Q: What surface does this minibinder cover on the secreted RxLR effector protein RXLR-C04 from Plasmopara halstedii?

The target is: SLRAIMSDTASGNGLGTRILRQTNDSDDLEPIRHAMLDMELLEKIAKDPKYAEEVFGNWRHNGQTKAEMENRLQSNGLLGKYRFIIDRYAEHLANSE

The starting binder is: MSEAEEIIKDLKSPIKNFNATMELMIKAVEELETGDPKRALRKIKILKSSANFNLGLIMYHLKKLIEVLQ

The predicted pose of the binder on its target:
Amino acid sequence: SLRAIMSDTASGNGLGTRILRQTNDSDDLEPIRHAMLDMELLEKIAKDPKYAEEVFGNWRHNGQTKAEMENRLQSNGLLGKYRFIIDRYAEHLANSE
Amino acid sequence: MSEAEEIIKDLKSPIKNFNATMELMIKAVEELETGDPKRALRKIKILKSSANFNLGLIMYHLKKLIEVLQ
């Protein structure tokens, strides 16, 4: 199809140009974004330091990177409000190594 | 609210999110076979990340629940 041609050949620059968001590819992912992250979790992390440290430990154990967590919050429209949680998680990671 | 009741409350969202992720994973894997495999792979990477994140929370809270109820 025309879309496939633009993503594979016409752009010329590897994957970068083909990922120009020319279509609503992410519309198929909207339920995933809404289902991936609950604001209630973030609020509890914000309000309960002991809970936060336990959850951060779980994230670290499961290999969640700072960048992955930033992307998850950004995809849900929550990074502006909850960036401080990402900063706290980065600090947790630094202190654990 | 008891410690167990709070843990049970905290389990609900990640279970729901994991189930939703698996429903979408079925469709994305099917798309590898019958659609645009590059698009399908992109979806699978996101779904894998979501599944891992939510399963991790489920396992953490289940561990705490078992400890509380023992």
């Amino acid at each position: 199809s025309l879309r496939a041609i633009m993503s594979d050949t016409a752009s010329g620059n590897g994957l970068g140009t083909r990922i120009l968001r020319q279509t609503n590819d992410s519309d198929d992912l909207e339920p995933i974004r809404h289902a991936m992250l609950d604001m209630e979790l973030l609020e509890k992390i914000a309000k309960d330091p002991k809970y936060a440290e336990e959850v951060f430990g779980n994230w670290r154990h499961n290999g969640q990177t700072k960048a992955e967590m930033e992307n998850r919050l950004q995809s849900n429209g929550l990074l502006g409000k909850y960036r401080f949680i990402i900063d706290r998680y980065a600090e947790h990671l630094a202190n654990s190594e | 609210m008891s410690e167990a009741e709070e843990i049970i409350k905290d389990l609900k969202s990640p279970i729901k999110n994991f189930n939703a992720t698996m429903e979408l994973m079925i469709k994305a894997v099917e798309e590898l076979e019958t659609g645009d495999p590059k698009r399908a792979l992109r979806k699978i990477k996101i779904l894998k990340s979501s599944a891992n994140f939510n399963l991790g929370l489920i396992m953490y809270h289940l561990k705490k629940l078992i400890e509380v109820l023992q």

A: Its two helices cover a target loop, from I32 to D38, and neighbouring helices bearing L41, Y51, W59 and R72. All structures and outcomes here are computed predictions, with no assay behind them. Each candidate is compared with the parent sequence, the best design so far.

Q: Would you expect R42H+G56H to loosen the binder's hold?

A: Yes, it is predicted to loosen greatly, leaving no reliable pose. Binder R42 only grazes the target, but G56 makes a backbone hydrogen bond to target N58. A histidine may not fit at such close range.

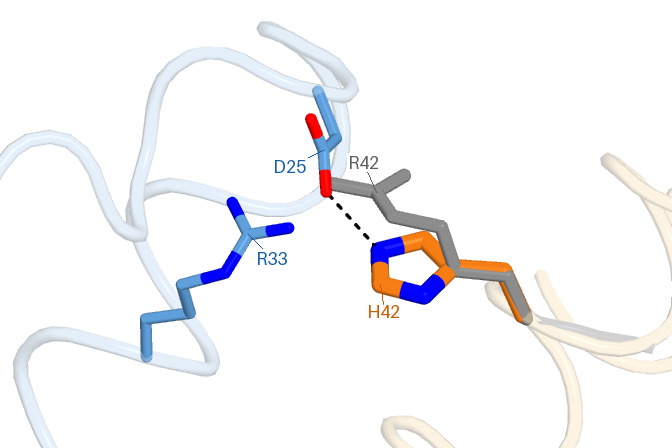
R42H near target D25 and R33, with the old binder overlaid on the new pose, the old side chain gray, the new orange and target residues blue. Throughout, dashed lines are the polar contacts of just the one model drawn; the text goes by what most predictions agree on, which may be fewer bonds.

Q: Is E6W+N17G deleterious to binding?

A: Yes, severely in the prediction, and no dependable complex emerges. The substitutions remove side chains that form a salt bridge with target K44 and hold the loop at A35 and M36. Either loss could matter.

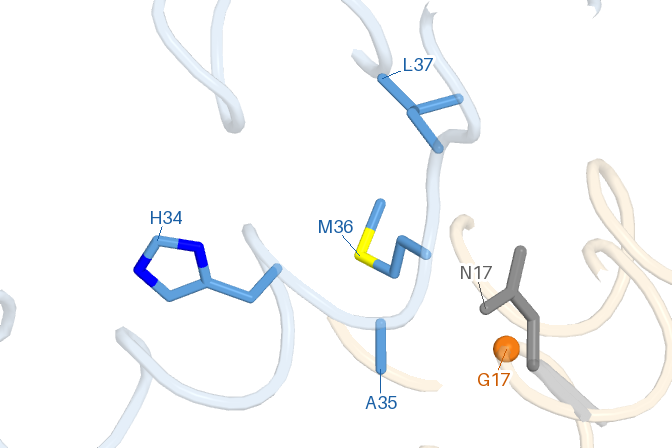
N17G beside target H34, A35, M36 and L37.

Q: Is binding better after E6W+R39A+G56N, or not?

A: It is predicted to be far worse, with the binder's placement uncertain. The charges that pair with target K44, D25 and D28 disappear, and the glycine beside target N58 gains a side chain.

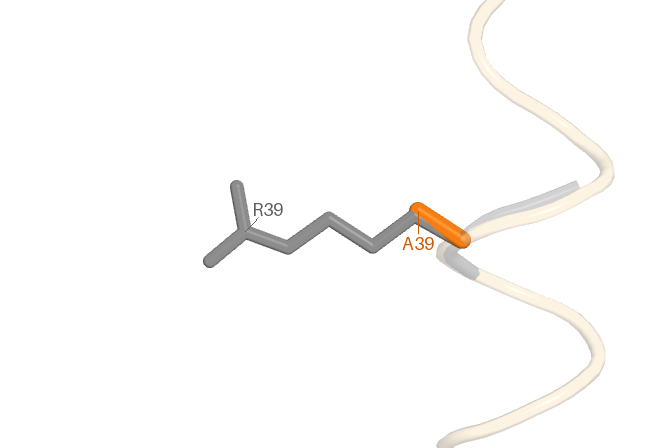
R39A, with the old binder overlaid on the new pose.

Q: Would you expect S50D to loosen the hold?

A: No, the modelled hold is about the same, and the parent sequence stays. Serine's contact with target M36 gives way to packing against I32 and a salt bridge with R72. The binder shifts and its E6 loses target K44, so gains and losses may cancel.

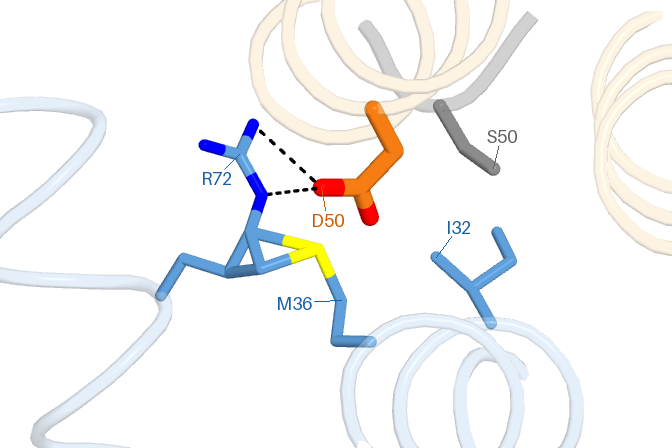
S50D with target I32, M36 and R72.

Q: Is K43R deleterious?

A: Yes, it is predicted to be. Lysine hardly reaches target D28 and L29, whereas arginine rests on both and pairs with D28. But the pose moves, and binder N17, F53 and Y60 lose packing, which may outweigh the new salt bridge.

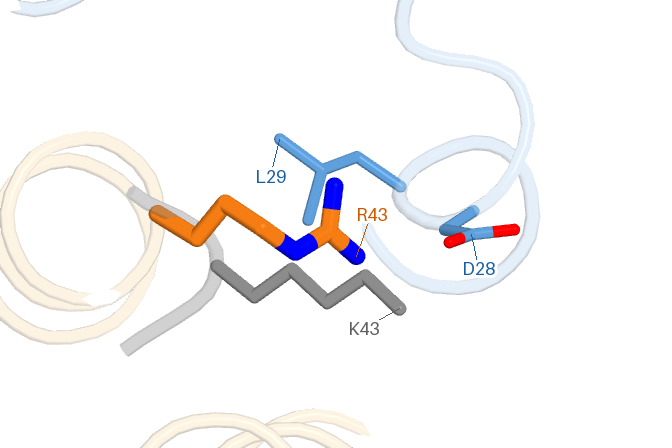
K43R beside target D28 and L29.

Q: Is binding better after F53M+L57F, or not?

A: Far better in the prediction, and this becomes the parent sequence. Binder L57 only skims the target, while F57 nestles among target L41, I45, Y51, V55 and W59. M53 keeps most of phenylalanine's partners and adds a backbone hydrogen bond to target W59. The new ring probably fills a hydrophobic pocket while flexible methionine accommodates the shifted pose, though their contributions cannot be separated.

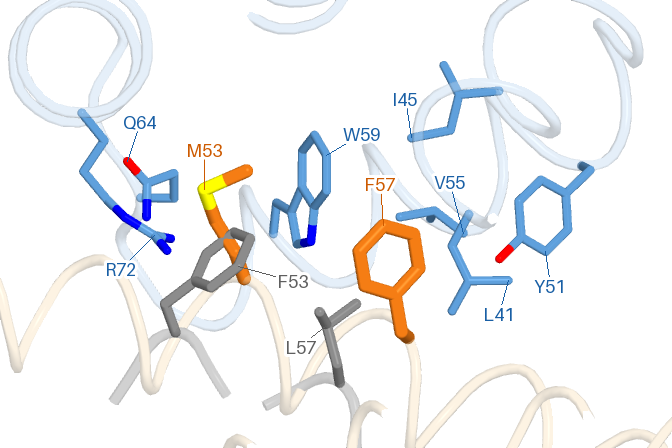
F53M+L57F among target L41, I45, Y51, V55, W59, Q64 and R72.

Q: Would you expect A20F+S50D+N54D to loosen the hold?

A: No, the predicted hold tightens slightly, and all three carry forward. Binder F20 reaches target A35, and D50 hydrogen-bonds to target H34 and R72, where the old residues made little contact. Binder D54 trades a hydrogen bond to the target M36 backbone for a salt bridge with R72. Negative charge plausibly suits that arginine's surroundings.

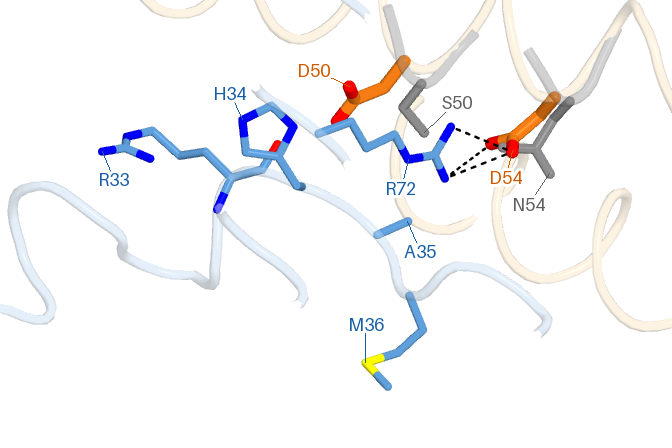
S50D+N54D near target H34, M36 and R72.

Q: Is T21D deleterious?

A: No, it is computed to be advantageous and joins the parent sequence. Both threonine and aspartate merely brush target A35, so the contacts do not explain the gain.

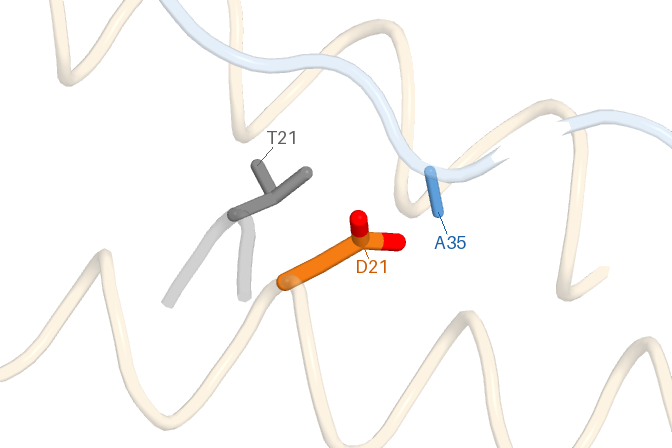
T21D beside target A35.

Q: Is binding better after N52Q+M53T+F57W, or not?

A: It is much worse in the model. Binder Q52 still bonds to target N62, but the short T53 loses target L37 and W59. Binder W57 hydrogen-bonds to target Y51 yet loses I45. The pose shifts, suggesting a poorer fit to the hydrophobic patch.

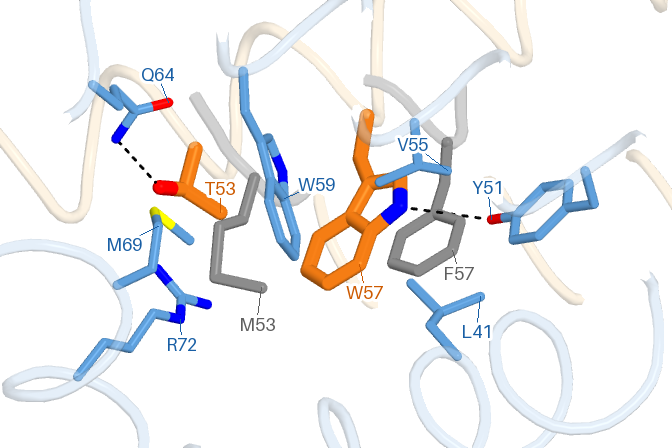
M53T+F57W among target L41, Y51, V55, W59, Q64 and M69.

Q: Would you expect F20E+S49D+I66K to loosen the hold?

A: Yes, the predicted hold loosens. Binder position 20 loses its packing against target R33. Binder D49 swaps hydrogen bonds with target Q64 for one with T65 and sits near E68, where like charges may repel. Binder position 66 makes no lasting contact either way.

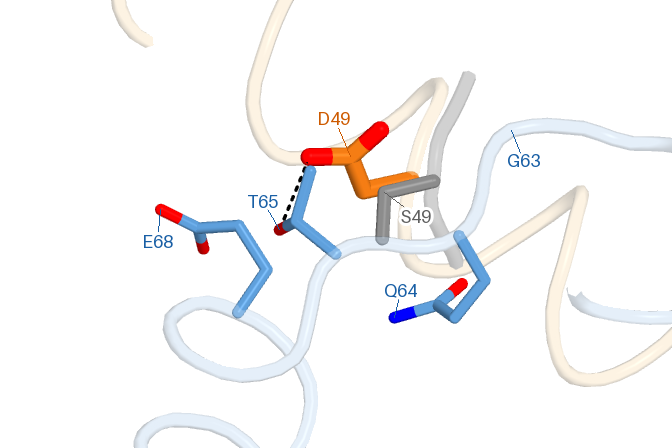
S49D near target Q64, T65 and E68.

Q: Is S13Y+G56L deleterious?

A: Yes, strongly so by prediction. Tyrosine gives up serine's hydrogen bond to target D38 and leans on E40. Leucine keeps the backbone bond to target N58 and adds contact with W59, N62 and Q64, but the binder moves, perhaps pushed by the added bulk.

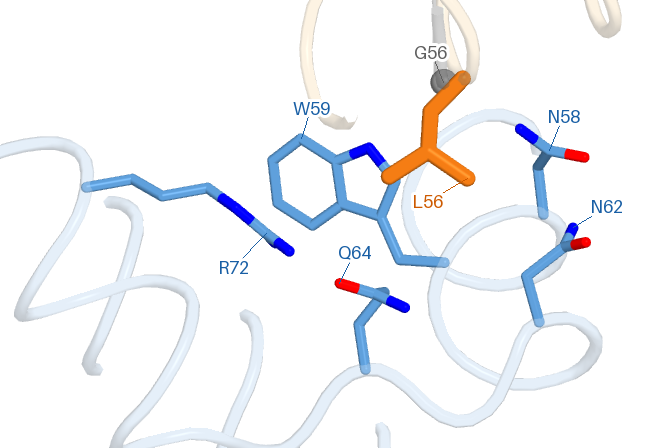
G56L near target N58, W59, N62 and Q64, with the old binder overlaid on the new pose.

Q: Is binding better after K38M, or not?

A: Not better; predicted binding is essentially unchanged, and the substitution is not kept. Neither side chain steadily engages the target, which fits a neutral result.

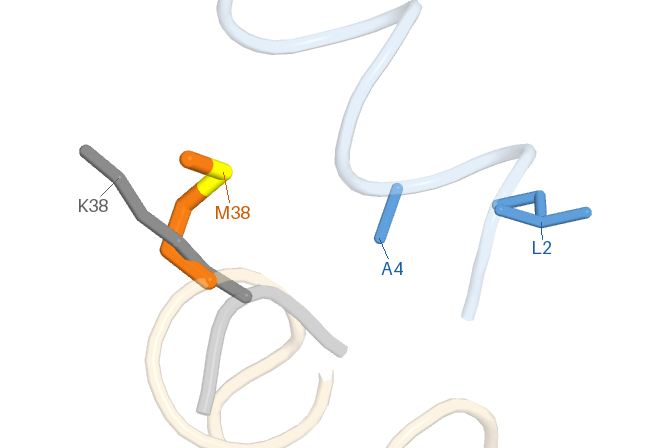
K38M with target L2 and A4.

Q: Would you expect N17S+R39K+F57W to loosen the hold?

A: Yes, the modelled hold loosens sharply. Serine loses asparagine's contacts with target A35 and M36, lysine pairs with target D25 instead of D28, and tryptophan again loses target I45. Several separate anchors change at once, so none takes sole blame.

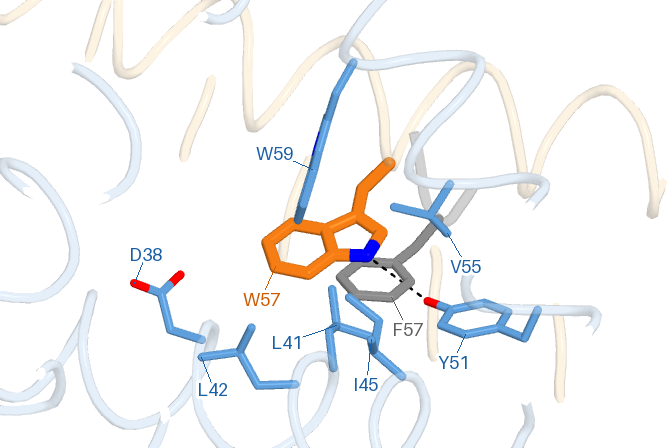
F57W among target L41, L42, I45, Y51, V55 and W59.

Q: Is L32A+D54N+L55A deleterious?

A: Yes, according to the prediction. Binder N54 returns to the target M36 backbone, giving up the R72 salt bridge. That is a plausible cost, although the two leucines, which have little or no target contact, might support the binder's fold.

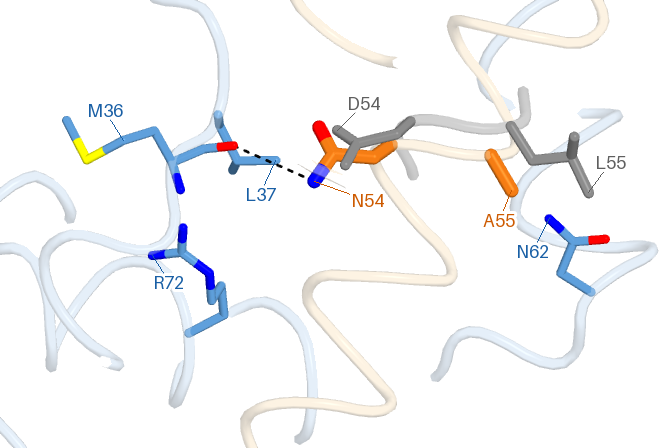
D54N+L55A with target M36, L37, N62 and R72.

Q: Is binding better after D50S+M53F, or not?

A: It is predicted to be worse. Restoring these starting residues loses target H34 at binder position 50 and target Q64 at position 53. This suggests that aspartate, methionine or both contribute even with binder F57 present.

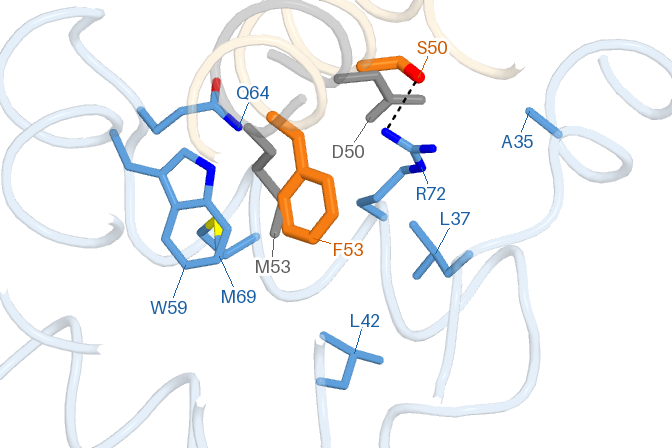
D50S+M53F near target L37, W59, Q64, M69 and R72.

Q: Would you expect N17V+S49R+G56L to loosen the hold?

A: Yes, the computed hold is far looser, with no trustworthy pose. The side chains that hydrogen-bond to target M36 and Q64 are replaced, and leucine may crowd the approach to target N58.

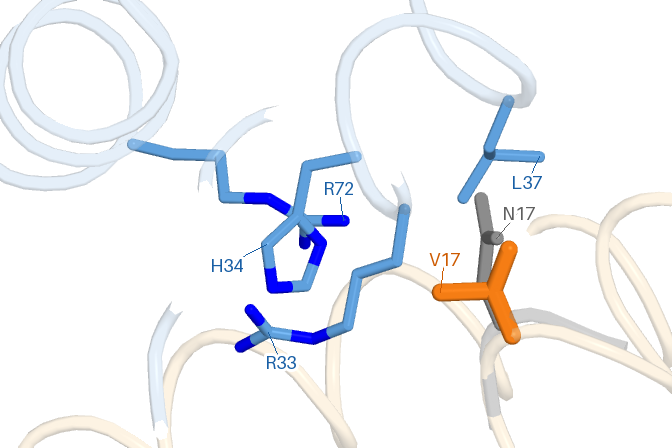
N17V near target R33, H34, L37 and R72, with the old binder overlaid on the new pose.

Q: Is R39N+G56S+H61Y deleterious?

A: Yes, highly deleterious in the model, which cannot settle on a placement. In the parent sequence these positions pair with target D28 and hydrogen-bond to N58 and Y51, respectively. Losing the charge or enlarging either of the other residues could be responsible.

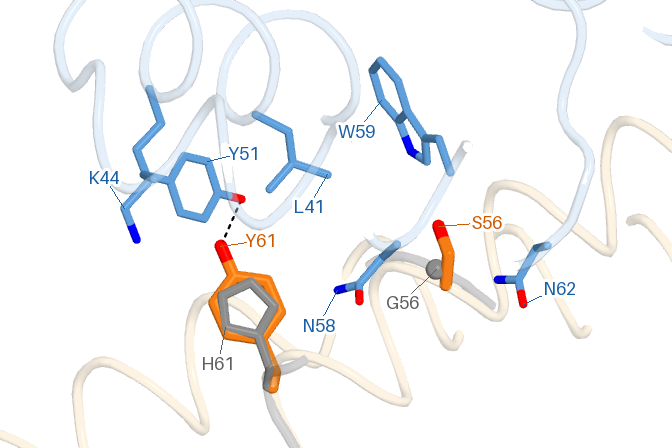
G56S+H61Y near target Y51, N58 and W59, with the old binder overlaid on the new pose.

Q: Is binding better after N17Y+R39K, or not?

A: Predicted binding is worse. Tyrosine lies along target A35 through D38 but lacks the hydrogen bond to the M36 backbone, while lysine lets go of target D27 and D28. Broader packing apparently fails to replace those polar links.

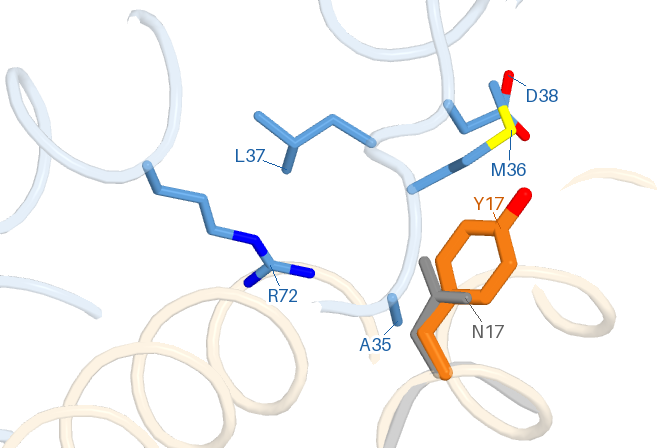
N17Y beside target A35, M36, L37 and D38, with the old binder overlaid on the new pose.

Q: Would you expect D50S+M53F+L55A to loosen the hold?

A: Yes, it is predicted to loosen. Binder positions 50 and 53 again lose target H34 and Q64, while position 55 scarcely meets target N62 either way. The pair also fares worse without L55A, so alanine need not be the cause.

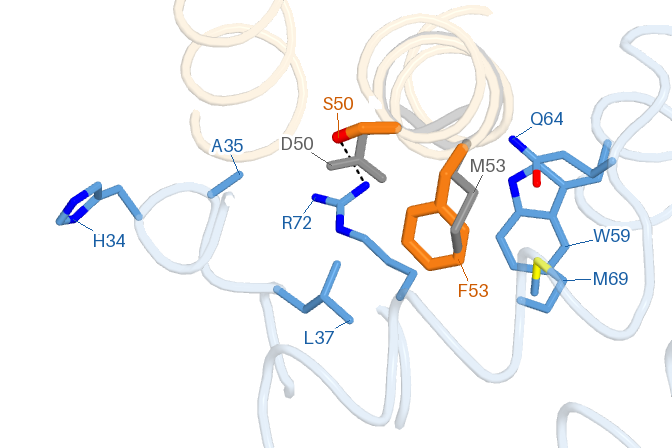
D50S+M53F with target H34, L37, W59, Q64 and R72.

Q: Which design comes out best overall?

A: The one carrying A20F+T21D+S50D+F53M+N54D+L57F. It is predicted to bind far better than the start, with a confidently modelled interface.

Its sequence is: MSEAEEIIKDLKSPIKNFNFDMELMIKAVEELETGDPKRALRKIKILKSDANMDLGFIMYHLKKLIEVLQ

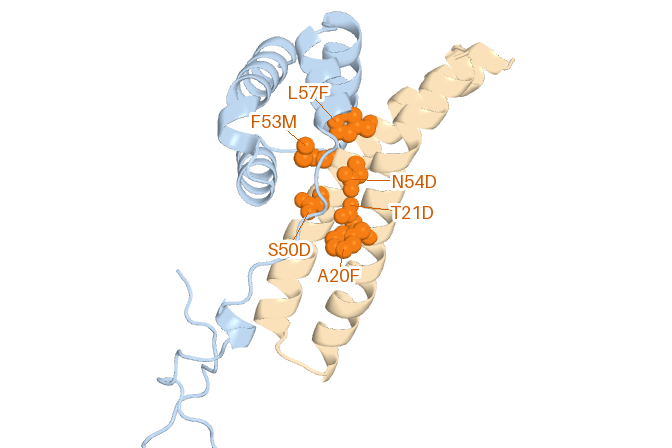
The whole final complex, with the target pale blue, the binder pale orange and side chains that differ from the start as orange spheres.

Q: What does this target want from a binder?

A: The predictions favor a closely fitted hydrophobic centre. Binder F57 sits among target L41, I45, Y51, V55 and W59, and flexible binder M53 lies against target L37, W59, Q64 and M69. Together they bring the largest gain. Beside them, the favored design has aspartates at binder 50 and 54 facing target H34 and R72, and an aromatic ring at 20 on the target loop. Binder D21 also helps, for no evident structural reason.

The predictions also favor keeping binder G56 tiny beside target N58, binder N17 hydrogen-bonded to the loop backbone, and binder R39 paired with target D28. Every candidate altering these fares worse, though always with other substitutions present. With the same caution, they argue against tryptophan at binder 57, threonine or phenylalanine at 53, tyrosine at 13, and an acid at 49 near target E68. They favor side chains that fit without displacing existing contacts, since extra contact alone does not ensure better predicted binding.